Substitutions in an antibody Fv against an archaeal cupin

The starting design was an antibody Fv that sat across several loops and a helix of its target, an archaeal Cupin 2 conserved barrel domain protein. All structures here were predicted, and effects on binding were computed from them rather than measured.

Target sequence: MEVVRFNEMEEFNTPEGIMKPLFVSEKIAVIYLKIPAGLKVEPHSHPRDGAMIVTKGRVKLNDVELKAYDFAYISANFEVGMECEEKAEAILISVNPGYKSLDELKSILRRFEK

Starting design: VH: EVQLQESGPSLVKPSQTLSLTCSVTGDSSTFGKFSWIRKFPGNKLEYMGYILWIGIKQYHPSLKSRISITRDTSKNQYYLQLNSVTTEDTATYYCARRGFKYWGQGTSVTVSS VL: DIVLTQSPATLSVTPGDSVSLSCRASQSVGSALHWYQQKSHESPRLLIKYGKTLASGIPSRFSGSGSGTDFTLSINSVETEDFGMYFCQQSQQSPRTFGGGTKLEIK

Predicted starting complex, target first:
Amino acid sequence: MEVVRFNEMEEFNTPEGIMKPLFVSEKIAVIYLKIPAGLKVEPHSHPRDGAMIVTKGRVKLNDVELKAYDFAYISANFEVGMECEEKAEAILISVNPGYKSLDELKSILRRFEK
Amino acid sequence: EVQLQESGPSLVKPSQTLSLTCSVTGDSSTFGKFSWIRKFPGNKLEYMGYILWIGIKQYHPSLKSRISITRDTSKNQYYLQLNSVTTEDTATYYCARRGFKYWGQGTSVTVSS
Amino acid sequence: DIVLTQSPATLSVTPGDSVSLSCRASQSVGSALHWYQQKSHESPRLLIKYGKTLASGIPSRFSGSGSGTDFTLSINSVETEDFGMYFCQQSQQSPRTFGGGTKLEIK
């Protein structure tokens, strides 16, 4: 069992908002997001399954609005875009994310940090 | 204003690897999706795949065993490798960004002995 | 893969005619269907996004309609600059796919 303390994890200010990687392994990645008002992410897909749970505010995935604690499972290859009118918070989960470790993901995030 | 420019060889022999570079100027941001598309003789378009800024890649299933899309964000460059080419890979190759709003000029590649 | 079938393959018209180009998807793409124009020796140009939304800088004689599996691009009063290839493209599911194209040519 591995426990991560949310308040001890590093945050990265990226073009898509603040990202806080909580856990990364070859099997799963869990990332906390603070999503700024007015953010739009163009539709894209992943070759592997993923999920999002909104923890605060509202997020629109394609044409579907998610409120706090609404959950979306996103099948591989399904194209999803995101829009956010007001600030929101969410957790992203990636199955078999293609990152080997937390350090690898942090290295990528630092390259794009504002 | 954003400009994309493809570069690489115009002639490649069968069984070799095709390597192309897309250089982006006029926009210091590498945020978003970056795509490779090709147009065959006879005007057929094929979406080859893309790479996201966070490193996530999607490839056309028919190319998955032979294709690699990579980047160097410090140079604002994106790369296409296509292994084991045949004459059927003869096409004009385009790079594109932001839902195809920005396209490169295209580079013509012939695969021939 | 989602197959897009465009019809007709070739459409011969006189400038001033009004025309409609069809794109049919093998399964629903919702509204995630886009139209491109490609003239000889040019890169493709986005005309219509999400079935009906005119892209920036595109003349109002272009319009799009449809959703799900059946989409139409309409050109009201074709101008000489409109001749060329027209492609539909879906972005509902990867791989993103293009239709085979419709050639719009002078009669």

Numbering runs sequentially along each chain and follows no antibody scheme. In CDR-H2, heavy Trp53 lay against target Thr14, Glu16, Met19, Leu109 and Phe112, while heavy Tyr50 and Gln58 hydrogen-bonded to the target loop around Ser45. From CDR-L3, light Gln92 and Ser94 paired with the backbone of target Glu79 and Asn77, respectively, and light Arg96 formed a salt bridge with Glu79.

Trial 1 was light S31R, which roughly matched the starting design in predicted binding. This CDR-L1 serine had no consistent contact, and arginine only grazed target Asp63, apparently too little for the opposite charges to matter. The starting design remained the running best.

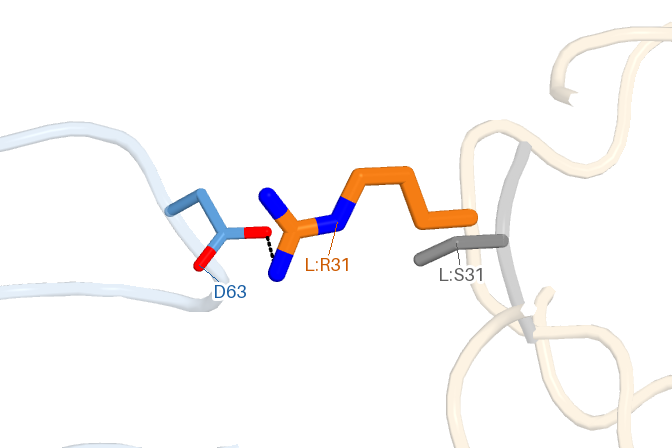
Light S31R near target Asp63, with the old side chain gray, the new one orange and the target residue blue. Dashes in these pictures mark polar contacts in a single prediction; the description keeps to bonds found in a majority of the models.

With heavy T30A + heavy G99Q in trial 2, the Fv became a far tighter predicted partner. In CDR-H1, alanine settled against target Phe112, which threonine had only brushed. In CDR-H3, glutamine kept glycine's backbone hydrogen bond to target Glu42. A closer fit at the helix may have helped, but neither substitution was tested alone. Both were carried forward.

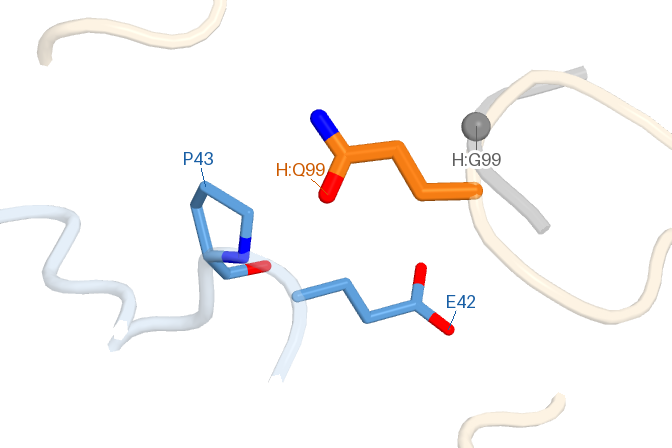
Heavy G99Q beside target Glu42 and Pro43.

In trial 3, heavy W53Y behaved as a much poorer binder in the prediction. Tryptophan had spanned target Thr14, Met19 and the helical Leu109 and Phe112. Tyrosine kept the hydrogen bond to target Glu16 but rested only on that residue and Pro15, suggesting that its smaller ring could not bridge the patch. The backbone bond from heavy Ile54 to target Tyr99 was among the other losses. Tryptophan stayed.

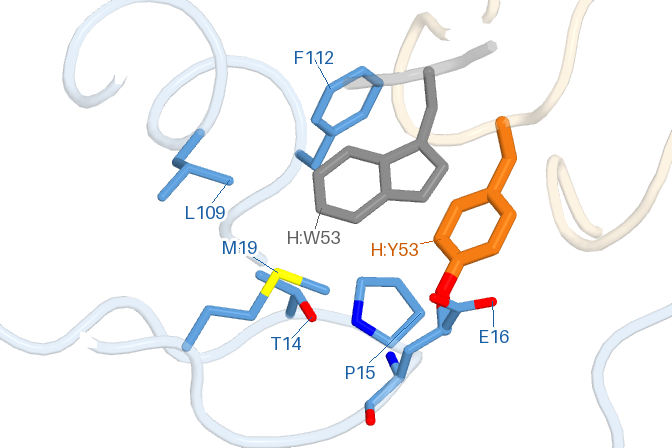
Heavy W53Y with target Thr14, Pro15, Glu16, Met19, Leu109 and Phe112.

What heavy Y50E + heavy I54P did in trial 4 was greatly weaken predicted binding. Heavy Tyr50 had leaned on target His44 and hydrogen-bonded to Ser45, while heavy Ile54 had touched target Leu105 and Leu109 and bonded to Tyr99. The variant could not be placed reliably, so its contacts were unknown. Glutamate removes an aromatic ring and proline constrains the backbone, and either could have hurt.

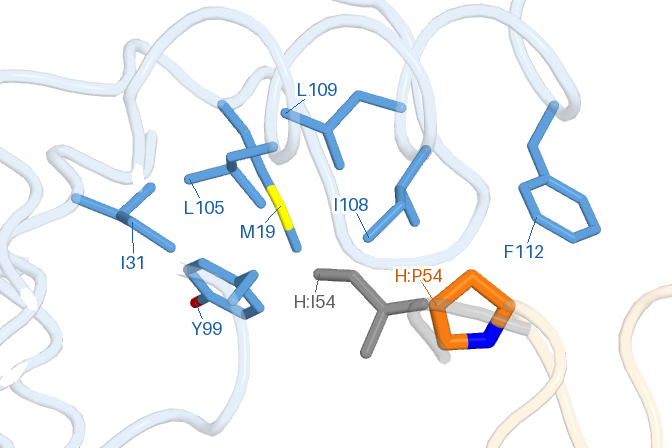
Heavy I54P among target Tyr99, Leu105, Ile108 and Leu109.

Trial 5, heavy I54L + light S91R, was predicted to fall far short of the running best. The isoleucine had fitted against the target helix, whereas the serine had hardly reached target Glu79. No dependable pose emerged. Leucine's different branching or arginine's bulk might have disturbed the fit, but their effects could not be separated.

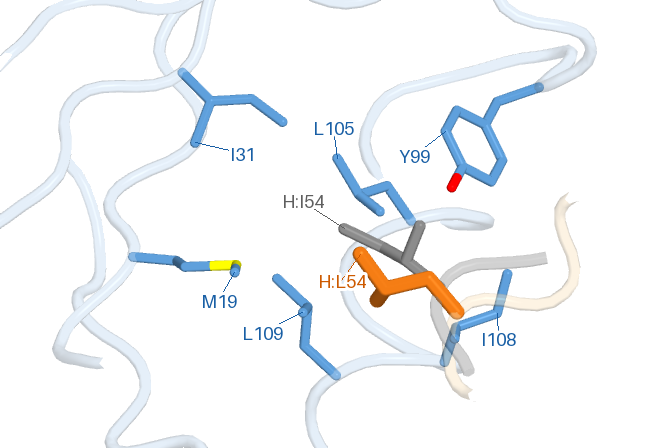
Heavy I54L among target Met19, Tyr99, Leu105 and Leu109.

Putting heavy F31N into the Fv in trial 6 made it a looser predicted partner. The CDR-H1 phenylalanine had covered target Pro15 and Glu16, while asparagine reached only Pro15. Heavy Trp53 also lost touch with target Leu109. A broad nonpolar ring probably suited this proline-containing loop better than a small amide, and it was retained.

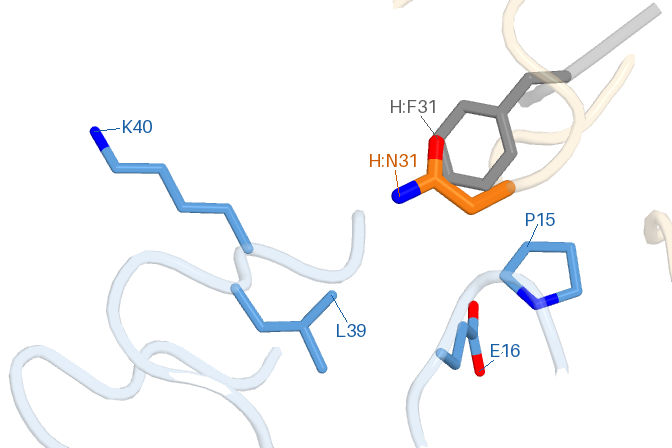
Heavy F31N near target Pro15 and Glu16, with the old binder overlaid on the new pose.

Heavy Q58N, in trial 7, was modelled as a poorer binder. Glutamine had hydrogen-bonded to target Ser45, Asn77 and the backbone of His46, and had rested on Pro47. Asparagine kept only the bond to Ser45. It carries the same amide on a chain one carbon shorter, so lost reach was the likely cause.

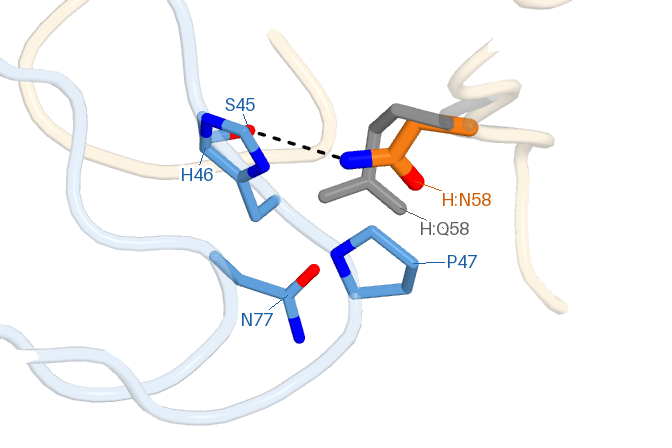
Heavy Q58N with target Ser45, His46, Pro47 and Asn77.

The computed effect of heavy Y50F in trial 8 was to weaken binding greatly. Phenylalanine keeps the ring that lay against target His44 but lacks the hydroxyl available to bond with Ser45. The prediction offered no trustworthy placement to inspect. Still, only the hydroxyl had been removed, which suggested that its hydrogen bonding anchored this loop.

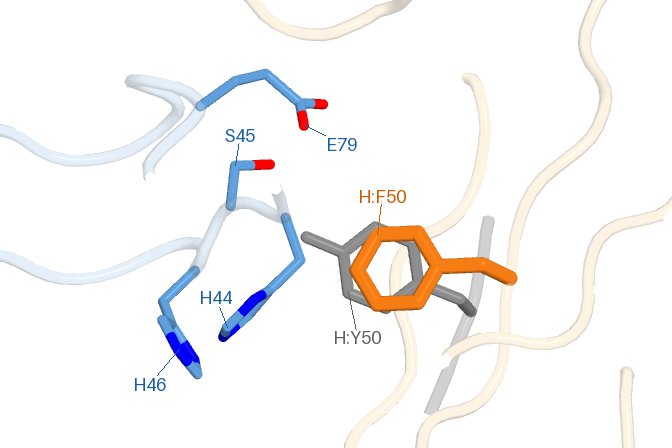
Heavy Y50F with target His44, Ser45, His46 and Glu79.

Trial 9 was heavy K33L, which outperformed the running best in predicted binding. The CDR-H1 lysine had formed a salt bridge with target Glu42 and a hydrogen bond to the backbone of Pro43. Leucine gave these up and lay against target His44. Stripping water from a charged group is costly, so nonpolar packing may have been the better bargain. Leucine was carried forward.

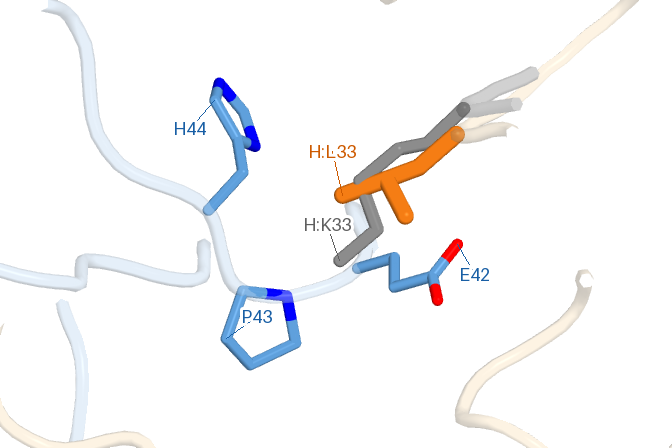
Heavy K33L beside target Glu42, Pro43 and His44.

With light Y50L + light S94R in trial 10, the Fv was expected to be a far looser partner. Light Tyr50, in CDR-L2, had only skimmed target Pro43, while light Ser94 had sat against target Asn77, backbone bonded to backbone. The variant's pose was uncertain. Arginine may have crowded that close approach, though the loss of tyrosine could also have contributed.

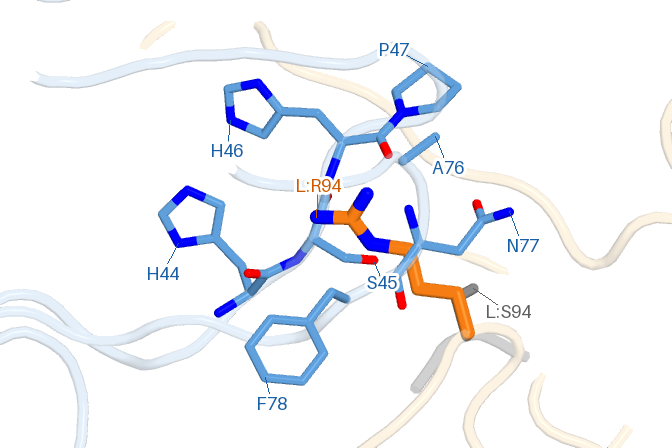
Light S94R near target Ser45, Pro47, Asn77 and Phe78, with the variant overlaid on the earlier design's pose.

In trial 11, heavy L33V behaved in the prediction about like the running best. Valine kept the contact with target His44 and added packing and a backbone hydrogen bond with Glu42, without a clear benefit. The position seemed to accept either aliphatic side chain, and leucine stayed.

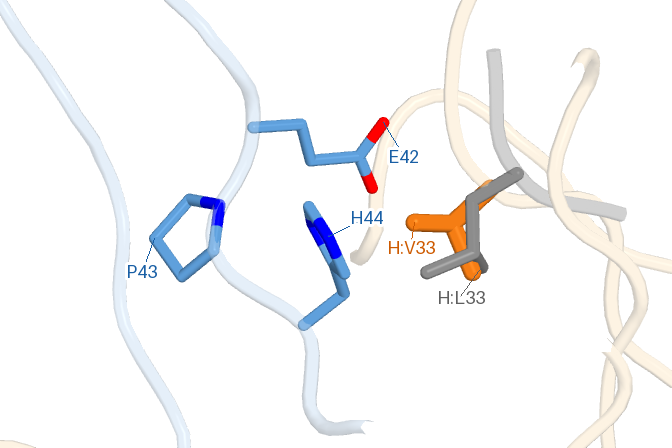
Heavy L33V beside target Glu42, Pro43 and His44.

What heavy Y50N did in trial 12 was sharply reduce predicted binding. No reliable pose was found. Asparagine can form hydrogen bonds, but it probably could not reach target Ser45 or cover His44 as tyrosine had. Taken with the phenylalanine result, this pointed to a need for a hydroxyl held at the end of a ring.

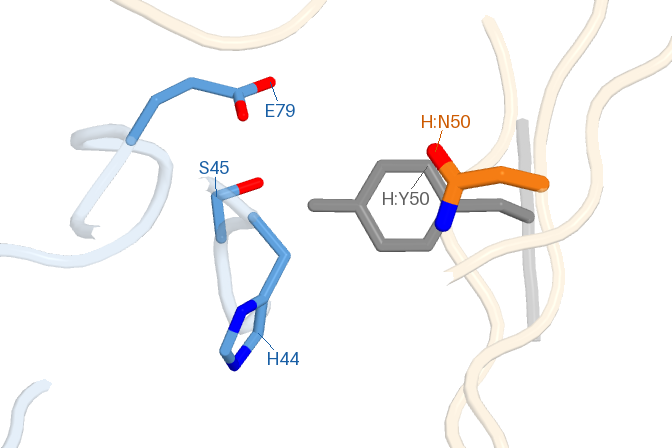
Heavy Y50N with target His44, Ser45 and Glu79.

Trial 13 repeated heavy Q58N, now alongside heavy Leu33, and it was predicted to underperform the running best by a wide margin. Asparagine again held target Ser45 but lost His46, Pro47 and Asn77. Short reach fitted both trials, although the contacts did not explain the larger penalty here.

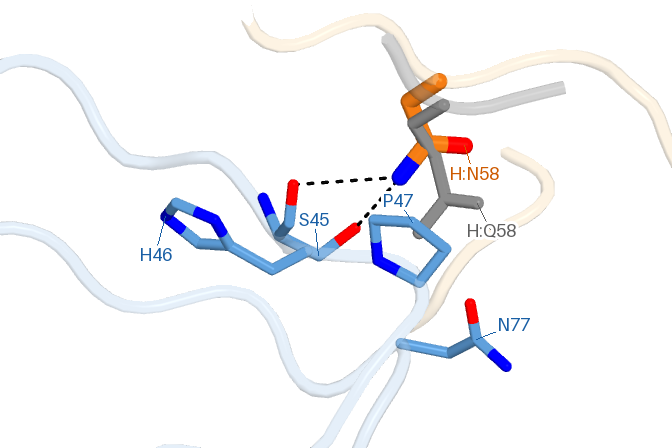
Heavy Q58N facing target Ser45, His46, Pro47 and Asn77.

Introducing heavy W53Y again in trial 14 gave a much looser modelled partner. This time tyrosine reached target Phe112 as well as Pro15 and Glu16, but it lacked tryptophan's contacts with Thr14, Met19 and Leu109 and its hydrogen bond to Glu16. Heavy Ile54 also lost target Tyr99 and Leu105. Touching the helix was apparently not enough.

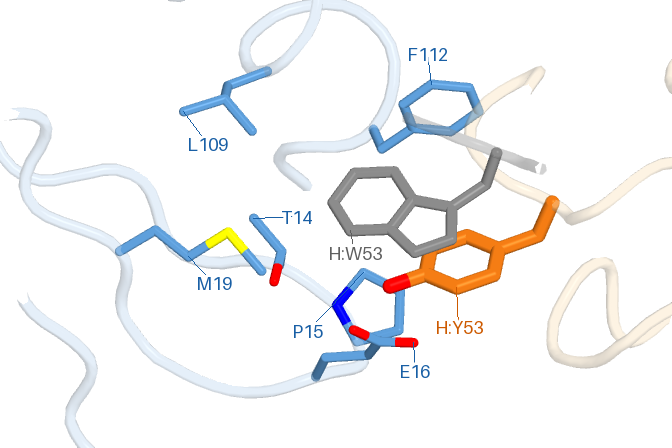
Heavy W53Y among target Thr14, Pro15, Glu16, Met19, Leu109 and Phe112.

Heavy W53N, in trial 15, came out as a severely compromised binder in the prediction. Where tryptophan had packed broadly, asparagine only brushed target Pro15, Glu16 and Phe112. Heavy Ile54 lost its bond to target Tyr99, as it had with tyrosine, so the large indole may also have helped seat the neighbouring backbone.

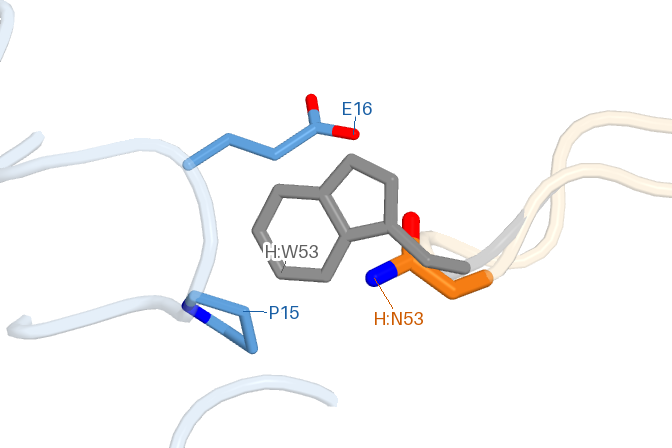
Heavy W53N near target Pro15 and Glu16, with the old binder overlaid on the new pose.

The computed effect of light Q92L in trial 16 was to strengthen binding. Leucine preserved glutamine's backbone pairing with target Glu79 and added packing against Phe78. A nonpolar side chain probably suited that aromatic ring better than an amide did. The substitution was kept.

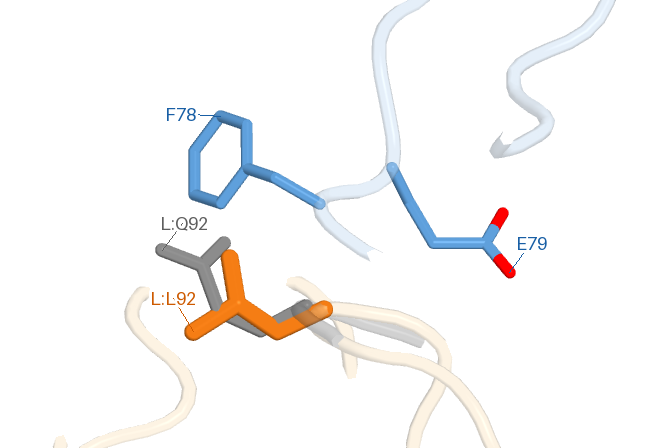
Light Q92L beside target Phe78 and Glu79.

The best design overall carried heavy T30A + heavy K33L + heavy G99Q + light Q92L. It was predicted to bind far better than the start, with a confidently modelled interface.

Final design: VH: EVQLQESGPSLVKPSQTLSLTCSVTGDSSAFGLFSWIRKFPGNKLEYMGYILWIGIKQYHPSLKSRISITRDTSKNQYYLQLNSVTTEDTATYYCARRQFKYWGQGTSVTVSS VL: DIVLTQSPATLSVTPGDSVSLSCRASQSVGSALHWYQQKSHESPRLLIKYGKTLASGIPSRFSGSGSGTDFTLSINSVETEDFGMYFCQQSLQSPRTFGGGTKLEIK

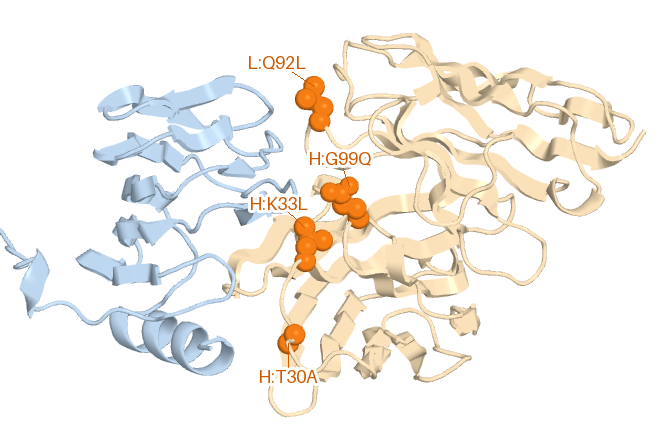
The whole final complex, with the target pale blue, the binder pale orange and side chains that differ from the start as orange spheres.

Against this target, the predictions favored an interface built on CDR-H2: tryptophan at heavy 53 to bridge the target's Glu16 loop and helix, tyrosine at heavy 50 to bond with target Ser45, and glutamine at heavy 58 to reach target His46 and Asn77. Around that core they favored nonpolar side chains, namely phenylalanine at heavy 31, leucine or valine at heavy 33 and leucine at light 92, with the CDR-L3 backbone bonds intact. Heavy Ala30 and Gln99 were supported only as a pair.

The predictions argued against shrinking heavy 31, 53 or 58, or removing the hydroxyl at heavy 50. Replacing heavy Ile54 or light Tyr50, or putting arginine at light 91 or 94, also looked risky, though each was tried only in combination.